The starting design is a 74-residue minibinder whose four helices lie against the strands of a collagen-like protein from Clostridium.

Target sequence: MSFDNYCHHHHDHKPNKCFIPPKIQIPRQSGPMGPKGPKGDKGDPGIPGIPGGLLGFADFYNTTEQKLDHNKPIAFANKGISGGKPIVPNAAYTIFTLQKNAKYLVLFQISANGNTSIGLALNGTLIPSSVVTDTGNTDTIGFSIIETTATNYTLSVINNNNSNLNVKDEPSHLIFLQLA

Starting binder: MEKIKKLIELFYDMAENEEMLKDLFDKLDSNTSKSEIVKILEEVYKKHKGEPIDKDQLEVLQEPIIEIDKKENQ

The predicted pose of the binder on its target:
């Protein structure tokens, strides 16, 4: 069954483990997972989970510390909301296979200590226009339009700094919005 | 956290309007610089919404561009 003390997180300081499926609360709501799809008509915006005009959406995020040498990819090992055409990470969550012959808006926010230089690589080749630098201990925000081909369709976020990148355990995000 | 959420909200708002999203898609490609992306976002958003992008969202979009300018001016 369940651990009695674990089901009562107030008194046991236990994290989240009680088997409390959110779906039980609202048996009628169109699946709390996956697209709700209640409306898709012209003039009605998209559906929760994935807006109507996007072919795909995915949020991958990180909550653990990483120390990365020059040219090493950042891992985003947690999957947030996603929908539409799939984006497939490798086992290490450092390389993301996109749809071929597609157009994406790619966003990132990297929580790191010190000065940063962060860029996107498509099939391992740095895209110079994607590089963002930041000074101080602030989040590094970047965005780029990425067009994939039949042969260039894997994406990674890399440390472009010559020194180590110190990713914090505060959340960092990699977001894909497939436009075409 | 808060910053990326503001950008997600902006793009969700834009994506709810299929005409606006198509207009945006037609104008953006991999050769579009970050400053041009923001310029096109502002133009398209105002065209379809009749009002400018929210100031807080625009500030986040400008951050990578402003950092480049600081480096060149230093």
């Amino acid at each position: 069954m369940s651990f009695d003390n674990y089901c009562h997180h107030h008194h046991d300081h236990k994290p989240n483990k009680c088997f409390i499926p959110p779906k039980i609360q609202i048996p009628r709501q169109s699946g709390p997972m996956g697209p709700k799809g209640p409306k898709g008509d012209k003039g009605d915006p998209g559906i929760p989970g994935i807006p109507g005009g996007l072919l795909g959406f995915a949020d991958f995020y990180n909550t653990t510390e990483q120390k990365l040498d020059h040219n090493k990819p950042i891992a985003f090992a947690n999957k947030g909301i996603s929908g539409g055409k799939p984006i497939v990470p490798n086992a290490a969550y450092t390389i993301f296979t996109l749809q071929k012959n597609a157009k994406y808006l790619v966003l990132f926010q990297i929580s790191a200590n010190g000065n940063t230089s962060i860029g996107l690589a498509l099939n391992g080749t740095l895209i110079p226009s994607s590089v963002v630098t930041d000074t101080g201990n602030t989040d590094t925000i970047g965005f780029s339009i990425i067009e994939t081909t039949a042969t260039n369709y894997t994406l990674s976020v890399i440390n472009n700094n010559n020194s180590n990148l110190n990713v914090k355990d505060e959340p960092s995000h990699l977001i894909f919005l497939q436009l075409a | 956290m808060e910053k990326i959420k503001k950008l997600i909200e902006l793009f969700y708002d834009m994506a709810e309007n299929e005409e606006m999203l198509k207009d945006l898609f037609d104008k953006l490609d991999s050769n579009t610089s970050k400053s041009e992306i923001v310029k096109i976002l502002e133009e398209v958003y105002k065209k379809h919404k009749g009002e400018p992008i929210d100031k807080d969202q625009l500030e986040v979009l400008q951050e990578p561009i402003i950092e480049i300018d600081k480096k060149e001016n230093q």

Helix 1 covers the target's Leu105, Leu107, Ile175 and Leu177, helix 2 reaches its Lys103, and helices 3 and 4 meet over its Phe143. Below, residues numbered above 74 are the target's, and lower numbers are the binder's unless stated otherwise.

All structures here are predictions, and every binding outcome is inferred from them, not measured. Each candidate is made from, and compared with, the best design so far, called the parent.

## Candidate 1

Q: In helix 1, Tyr12 rests on target Pro51 and Phe57, while Glu16 has no steady partner. Pro64 in helix 4 touches Val132, Ile141 and Phe143. What do Y12I, E16D and P64V do?

A: The candidate is expected to be a much weaker binder. It cannot be placed reliably on the target, so lost packing from the two rings is only a possible cause.

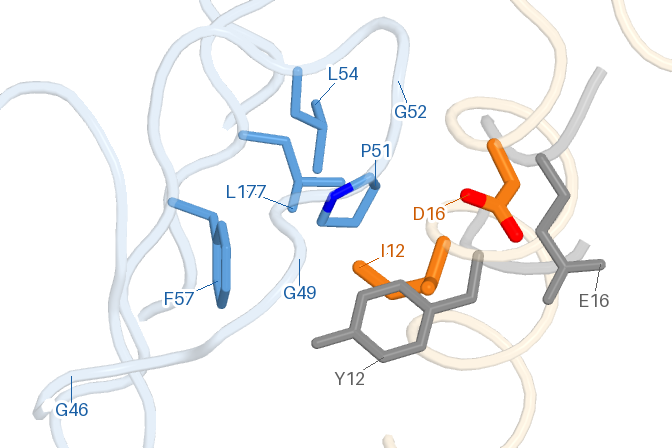
Y12I and E16D near target Pro51 and Phe57, with old side chains gray, new ones orange and target residues blue. These views use one predicted model apiece and draw its polar contacts as dashes; the text goes by what most predictions agree on, which may be fewer bonds.

## Candidate 2

Q: Helix 1 sets Lys3 against Ile141 and Phe11 against Leu105, Leu107 and Leu177. How do K3R and F11Y fare?

A: A much weaker binder is expected. The binder shifts, Arg3 only grazes the target, and Ile4 leaves Leu107. Tyr11 keeps the leucines, but its hydroxyl may be costly to bury among them.

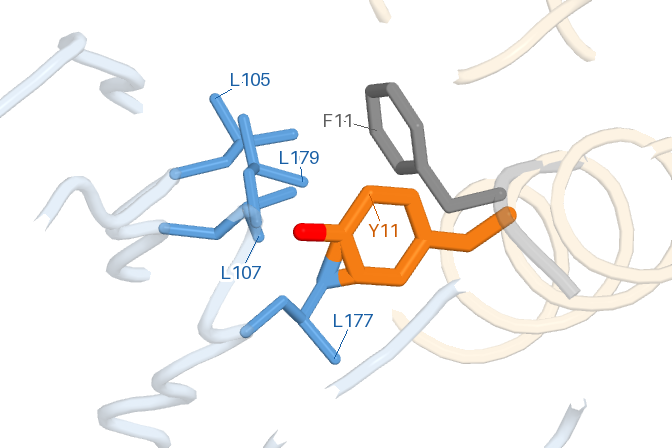
F11Y among target Leu105, Leu107 and Leu177, with the old binder overlaid on the new pose.

## Candidate 3

Q: In helix 3, Lys34 hydrogen-bonds to the backbone of Ser129 and Ser130 and leans on Phe143, while Ile37 touches Phe143 and Ile145. What follows from K34Q and I37M?

A: This is expected to be a weaker binder. In a shifted pose, Gln34 bonds to the Phe143 backbone instead, and Met37 adds Ser144. These contacts may not repay the lost serine bonds.

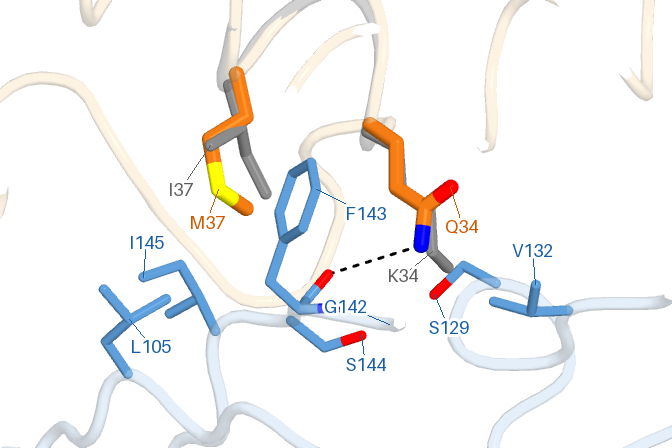
K34Q and I37M beside target Ser129, Phe143 and Ile145.

## Candidate 4

Q: Met1 touches His173. Ile4, in helix 1, nestles among Leu107, Gln109, His173 and Ile175. What about M1F with I4V?

A: The prediction is a much weaker binder, with no dependable pose. Valine may underfill the site, or phenylalanine may crowd it.

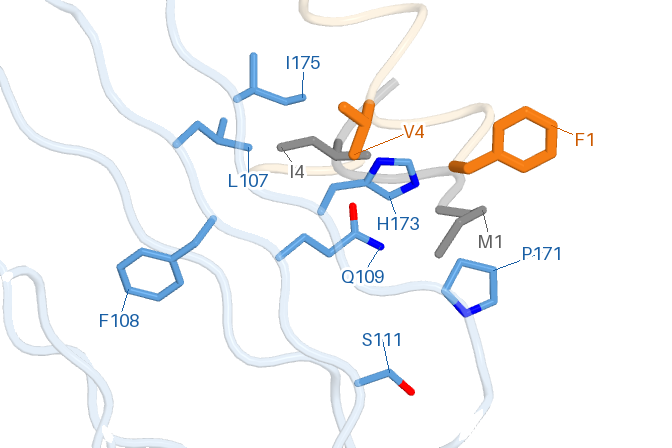
M1F and I4V near target Leu107, Gln109 and His173.

## Candidate 5

Q: In helix 4, Leu61 lies on Phe143, and Glu67 sits near the similarly charged Asp134. What happens with L61K and E67R?

A: The pair is expected to make a much weaker binder, and its placement is uncertain. A charge beside Phe143 plausibly costs more than arginine could gain at Asp134.

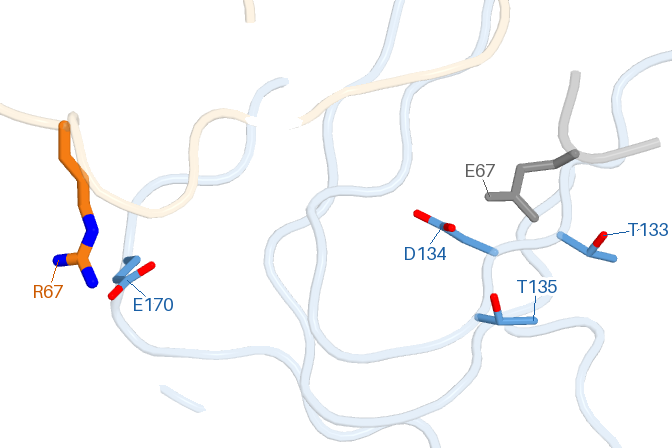
E67R near target Asp134, overlaid on the parent's pose.

## Candidate 6

Q: Met1 touches His173. In the loop after helix 2, Leu28 contacts Ile145 and makes a backbone hydrogen bond with Lys103, while Ser30 hydrogen-bonds to Glu147. How do M1Y, L28Q and S30I compare?

A: They are expected to give a much weaker binder. It docks differently, with Tyr1 on Pro171 and Ile30 on Ile145 and Leu179. Gln28 loses Ile145 and the Glu147 bonds vanish, which may unseat the loop.

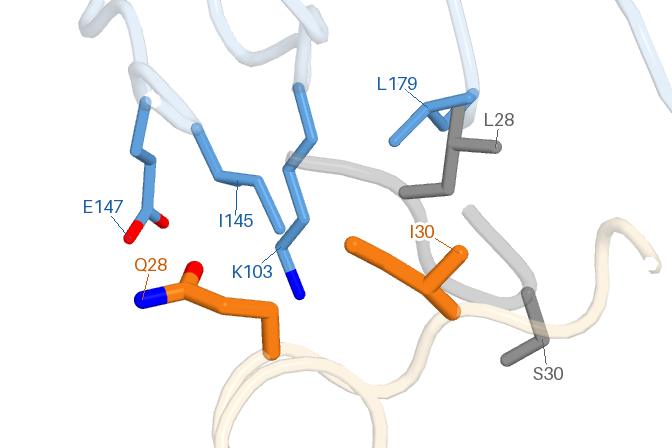
L28Q and S30I near target Ile145 and Glu147, with the old binder overlaid on the new pose.

## Candidate 7

Q: Glu18 in helix 2 brushes target Gly52 and Gly53, and Lys34 holds Ser129, Ser130 and Phe143. What comes of E18K and K34P?

A: Expect a much weaker binder. No reliable pose emerges, but proline cannot supply lysine's hydrogen bonds and may disturb helix 3.

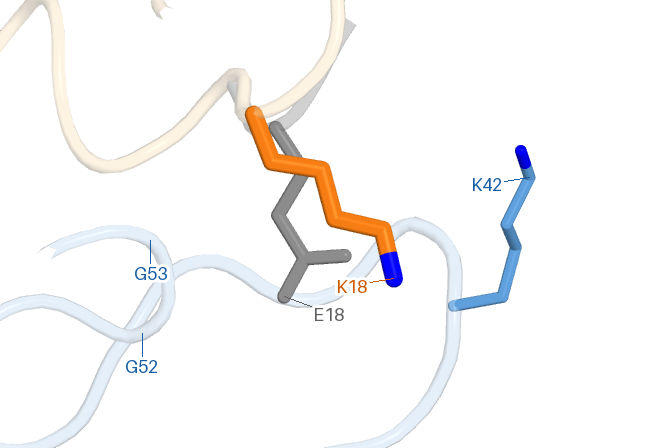
E18K near target Gly52 and Gly53, overlaid on the parent's pose.

## Candidate 8

Q: Ala15 in helix 1 meets target Pro51 and Leu54, while Ile37 and Pro64 flank Phe143. What do A15V, I37V and P64Y bring?

A: The result is expected to be a much weaker binder. Val15 moves onto target Phe57 and Leu177, Val37 loses Ile145, and Tyr64 keeps only Ile141. The altered sizes seem to push the binder out of its original fit.

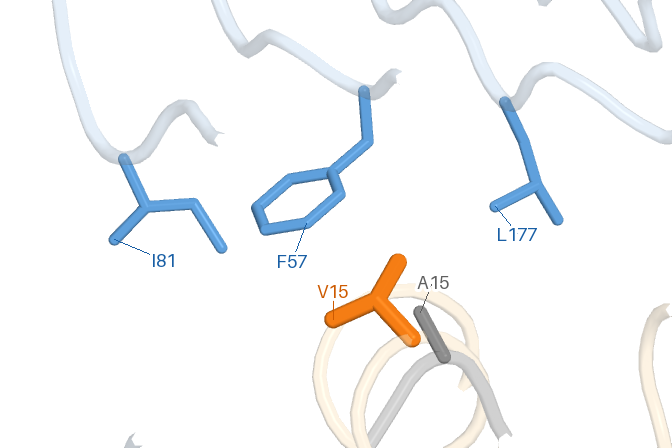
A15V near target Phe57 and Leu177, with the old binder overlaid on the new pose.

## Candidate 9

Q: Lys3 touches Ile141, Ser30 bonds to Glu147, and Pro64 covers Val132, Ile141 and Phe143. Where do K3R, S30E and P64G lead?

A: A much weaker binder is predicted, without a trustworthy pose. Glu30 may repel Glu147, and glycine offers no side chain for packing.

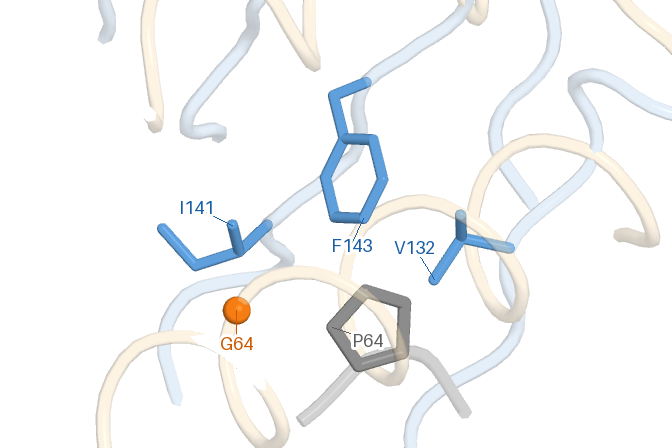
P64G near target Val132, Ile141 and Phe143, overlaid on the parent's pose.

## Candidate 10

Q: In helix 1, Ile8 touches Ile175 and Glu9 has no steady partner. The loop's Asp29 lies near Glu147. What is the effect of I8R, E9A and D29S?

A: This candidate is expected to be a stronger binder and becomes the parent. Arg8 keeps Ile175 and adds a salt bridge to target Asp59, Ser29 removes a negative charge beside Glu147, and Ala9 remains unengaged. Better charge matching probably helps, though no replacement is tested alone.

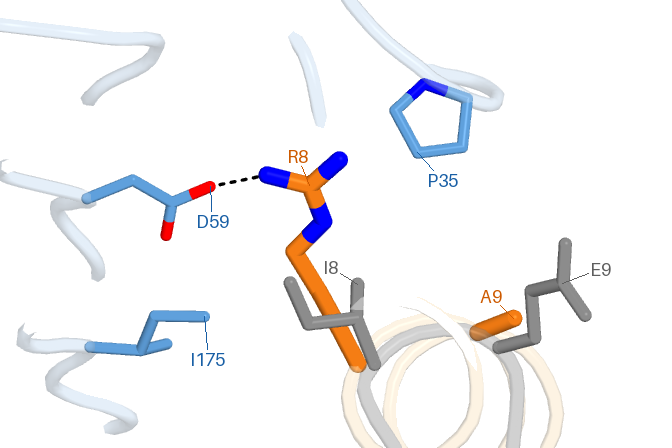
I8R and E9A with target Asp59 and Ile175.

## Candidate 11

Q: Phe25 in helix 2 lies against Lys103, Leu179 and Ala180, with a backbone hydrogen bond to Lys103. Glu67 now has no steady contact. How do F25D and E67K fare?

A: A stronger binder is expected, and both replacements are carried forward. Asp25 keeps those contacts and forms a salt bridge with Lys103, while Lys67 forms one with Asp134. Either pairing could explain the gain, as could helix 1's added packing on target Phe57, Leu107 and Leu177.

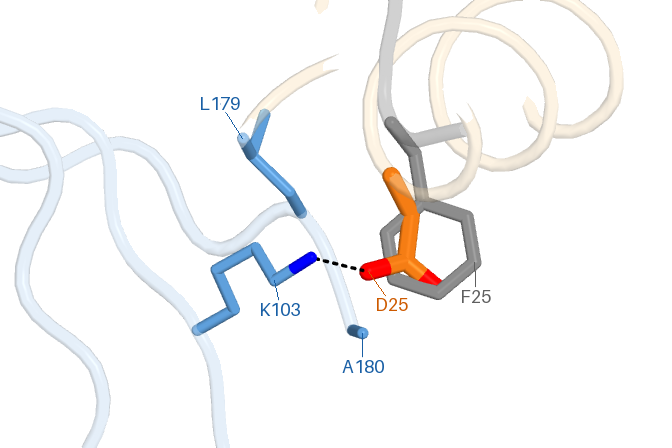
F25D beside target Lys103, Leu179 and Ala180.

## Candidate 12

Q: Asp25 pairs with Lys103, Ser29 skims Glu147, and Lys34 holds Ser129 and Phe143. What do D25F, S29D and K34P do?

A: They are expected to yield a weaker binder. The pose changes, the Lys103 salt bridge disappears, Asp29 faces Glu147 again, and Pro34 loses the Ser129 bond. Each may contribute.

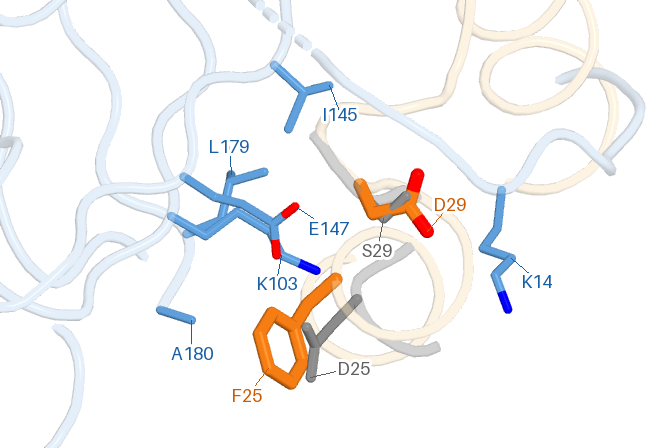
D25F and S29D near target Lys103 and Glu147, with the old binder overlaid on the new pose.

## Candidate 13

Q: Ser29 lightly meets Lys103, Ile145 and Glu147, Lys34 bonds to Ser129, and Ile65 in helix 4 grazes Phe143. What about S29N, K34Y and I65L?

A: This is expected to be a much weaker binder. With no reliable pose, contacts cannot explain why, though tyrosine may fit poorly in lysine's place.

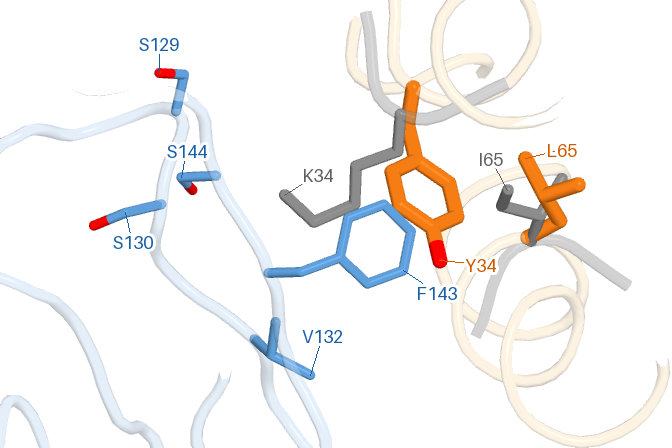
K34Y and I65L near target Ser129 and Phe143, overlaid on the parent's pose.

## Candidate 14

Q: Arg8 pairs with target Asp59, Leu21 in helix 2 touches Leu177, and Lys34 bonds to Ser129. What follows from R8G, L21I and K34E?

A: The expectation is a much weaker binder, with no settled placement. Glycine cannot form the salt bridge, and glutamate cannot donate lysine's hydrogen bond, so both are suspects.

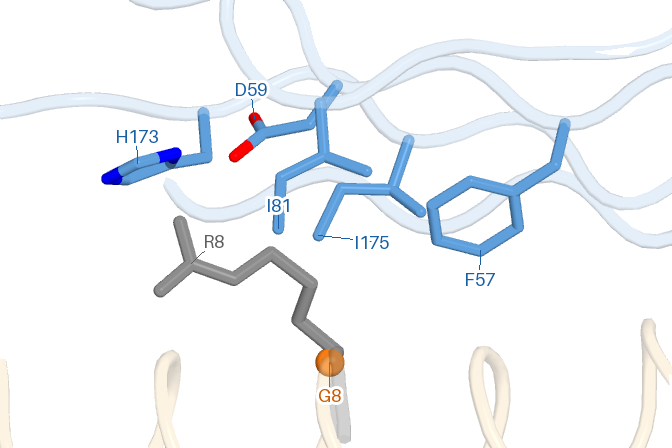
R8G near target Asp59 and Ile175, overlaid on the parent's pose.

## Candidate 15

Q: Leu24 in helix 2 rests on Leu179, and Lys34 spans Phe143 and Ser129. How do L24I and K34L compare?

A: A much weaker binder is expected, and its pose is unresolved. Leucine lacks a polar tip for Ser129, while isoleucine's branching near the backbone may suit helix 2 less well.

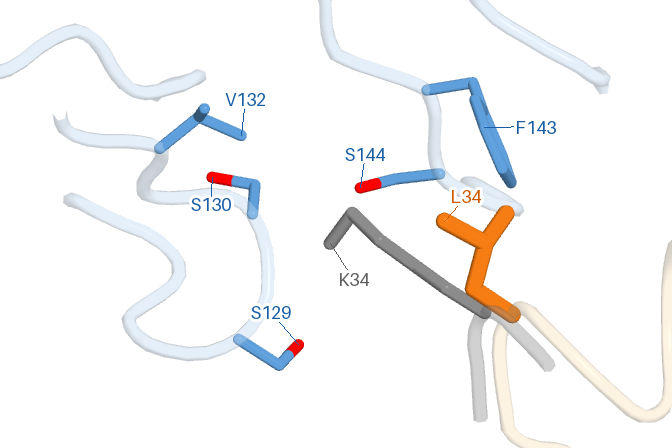
K34L near target Ser129 and Phe143, overlaid on the parent's pose.

## Candidate 16

Q: Glu16 has no steady partner, and Leu21 touches Leu177. What happens with E16R and L21Y?

A: Predicted binding is about the same, so the parent stays. Arg16 brushes target Gly53, and Tyr21 settles on target Gly53, Leu55 and Leu179. As the binder shifts, Phe11 loses Leu177, perhaps cancelling any gain.

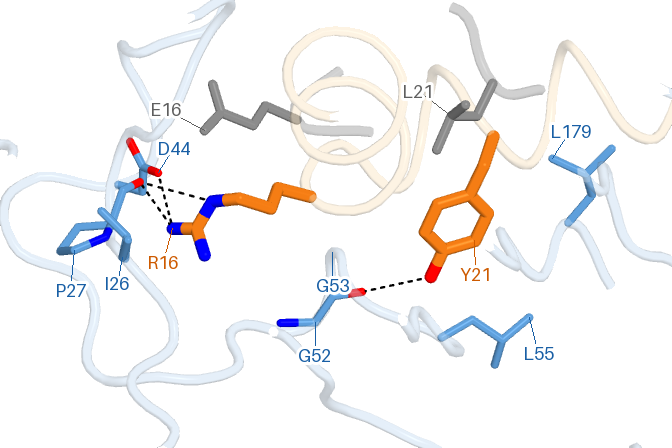
E16R and L21Y near target Gly53, Leu55 and Leu179.

## Candidate 17

Q: Ile4 sits among Leu107, Gln109, His173 and Ile175, and Lys34 contacts Ser129 and Phe143. What comes of I4T and K34F?

A: The candidate is expected to be a much weaker binder. Thr4 retains only Gln109, Phe34 retains only Phe143, and Ser30 loses its bonds to Glu147. Thinner packing and lost hydrogen bonds probably both matter.

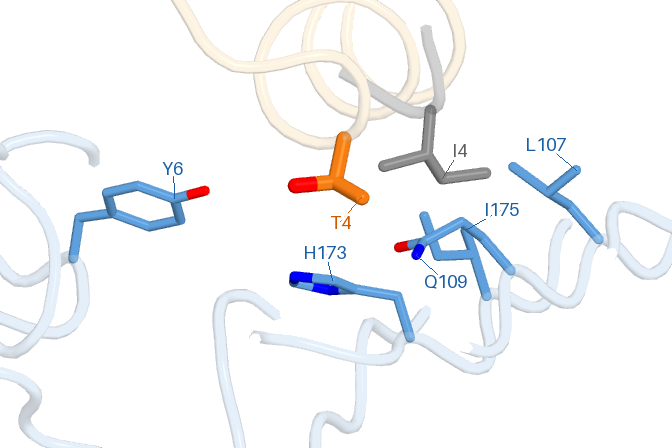
I4T near target Leu107, Gln109, His173 and Ile175.

## Candidate 18

Q: Glu18 skims target Gly52 and Gly53, while Ser29 lightly meets Lys103, Ile145 and Glu147. What do E18K and S29T bring?

A: An equally strong binder is expected, more or less, and the parent is kept. Lys18 hydrogen-bonds to the backbone of target Gly52, and Thr29 behaves like serine. A bond to a presumably flexible loop may be worth little.

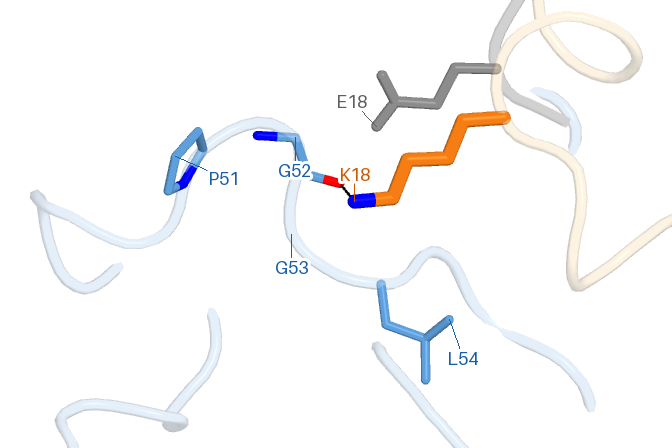
E18K beside target Gly52 and Gly53.

## What the target wants

The best design is candidate 11, which carries I8R, E9A, F25D, D29S and E67K. It is expected to be a much stronger binder than the start, and its interface is predicted with confidence.

Final binder: MEKIKKLRALFYDMAENEEMLKDLDDKLSSNTSKSEIVKILEEVYKKHKGEPIDKDQLEVLQEPIIKIDKKENQ

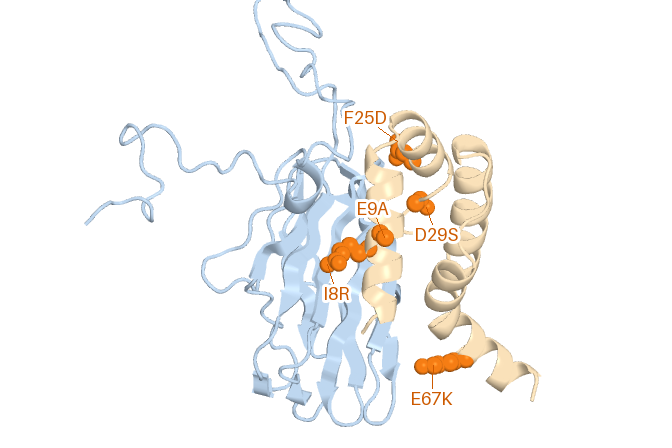
The final complex, with the target pale blue, the binder pale orange and side chains that differ from the start as orange spheres.

The predictions favor a nonpolar core on the target's strands. The binder's Ile4 and Phe11 cover the patch around Leu107, Leu28 meets Ile145, and Ile37, Val38, Leu61 and Pro64 surround Phe143.

Around that core, they favor complementary polar groups: arginine at binder position 8 for target Asp59, aspartate at 25 for Lys103, lysine at 67 for Asp134, and a small neutral residue at 29 beside Glu147. Ser30 and Lys34 supply hydrogen bonds, and every candidate replacing either is expected to be a weaker binder. Because replacements always come in groups, these individual preferences remain inferences.

The predictions argue against shrinking core side chains or making them polar, placing acids near Glu147, and giving up Lys34, whose long chain can lie on Phe143 while its tip reaches the target's backbone.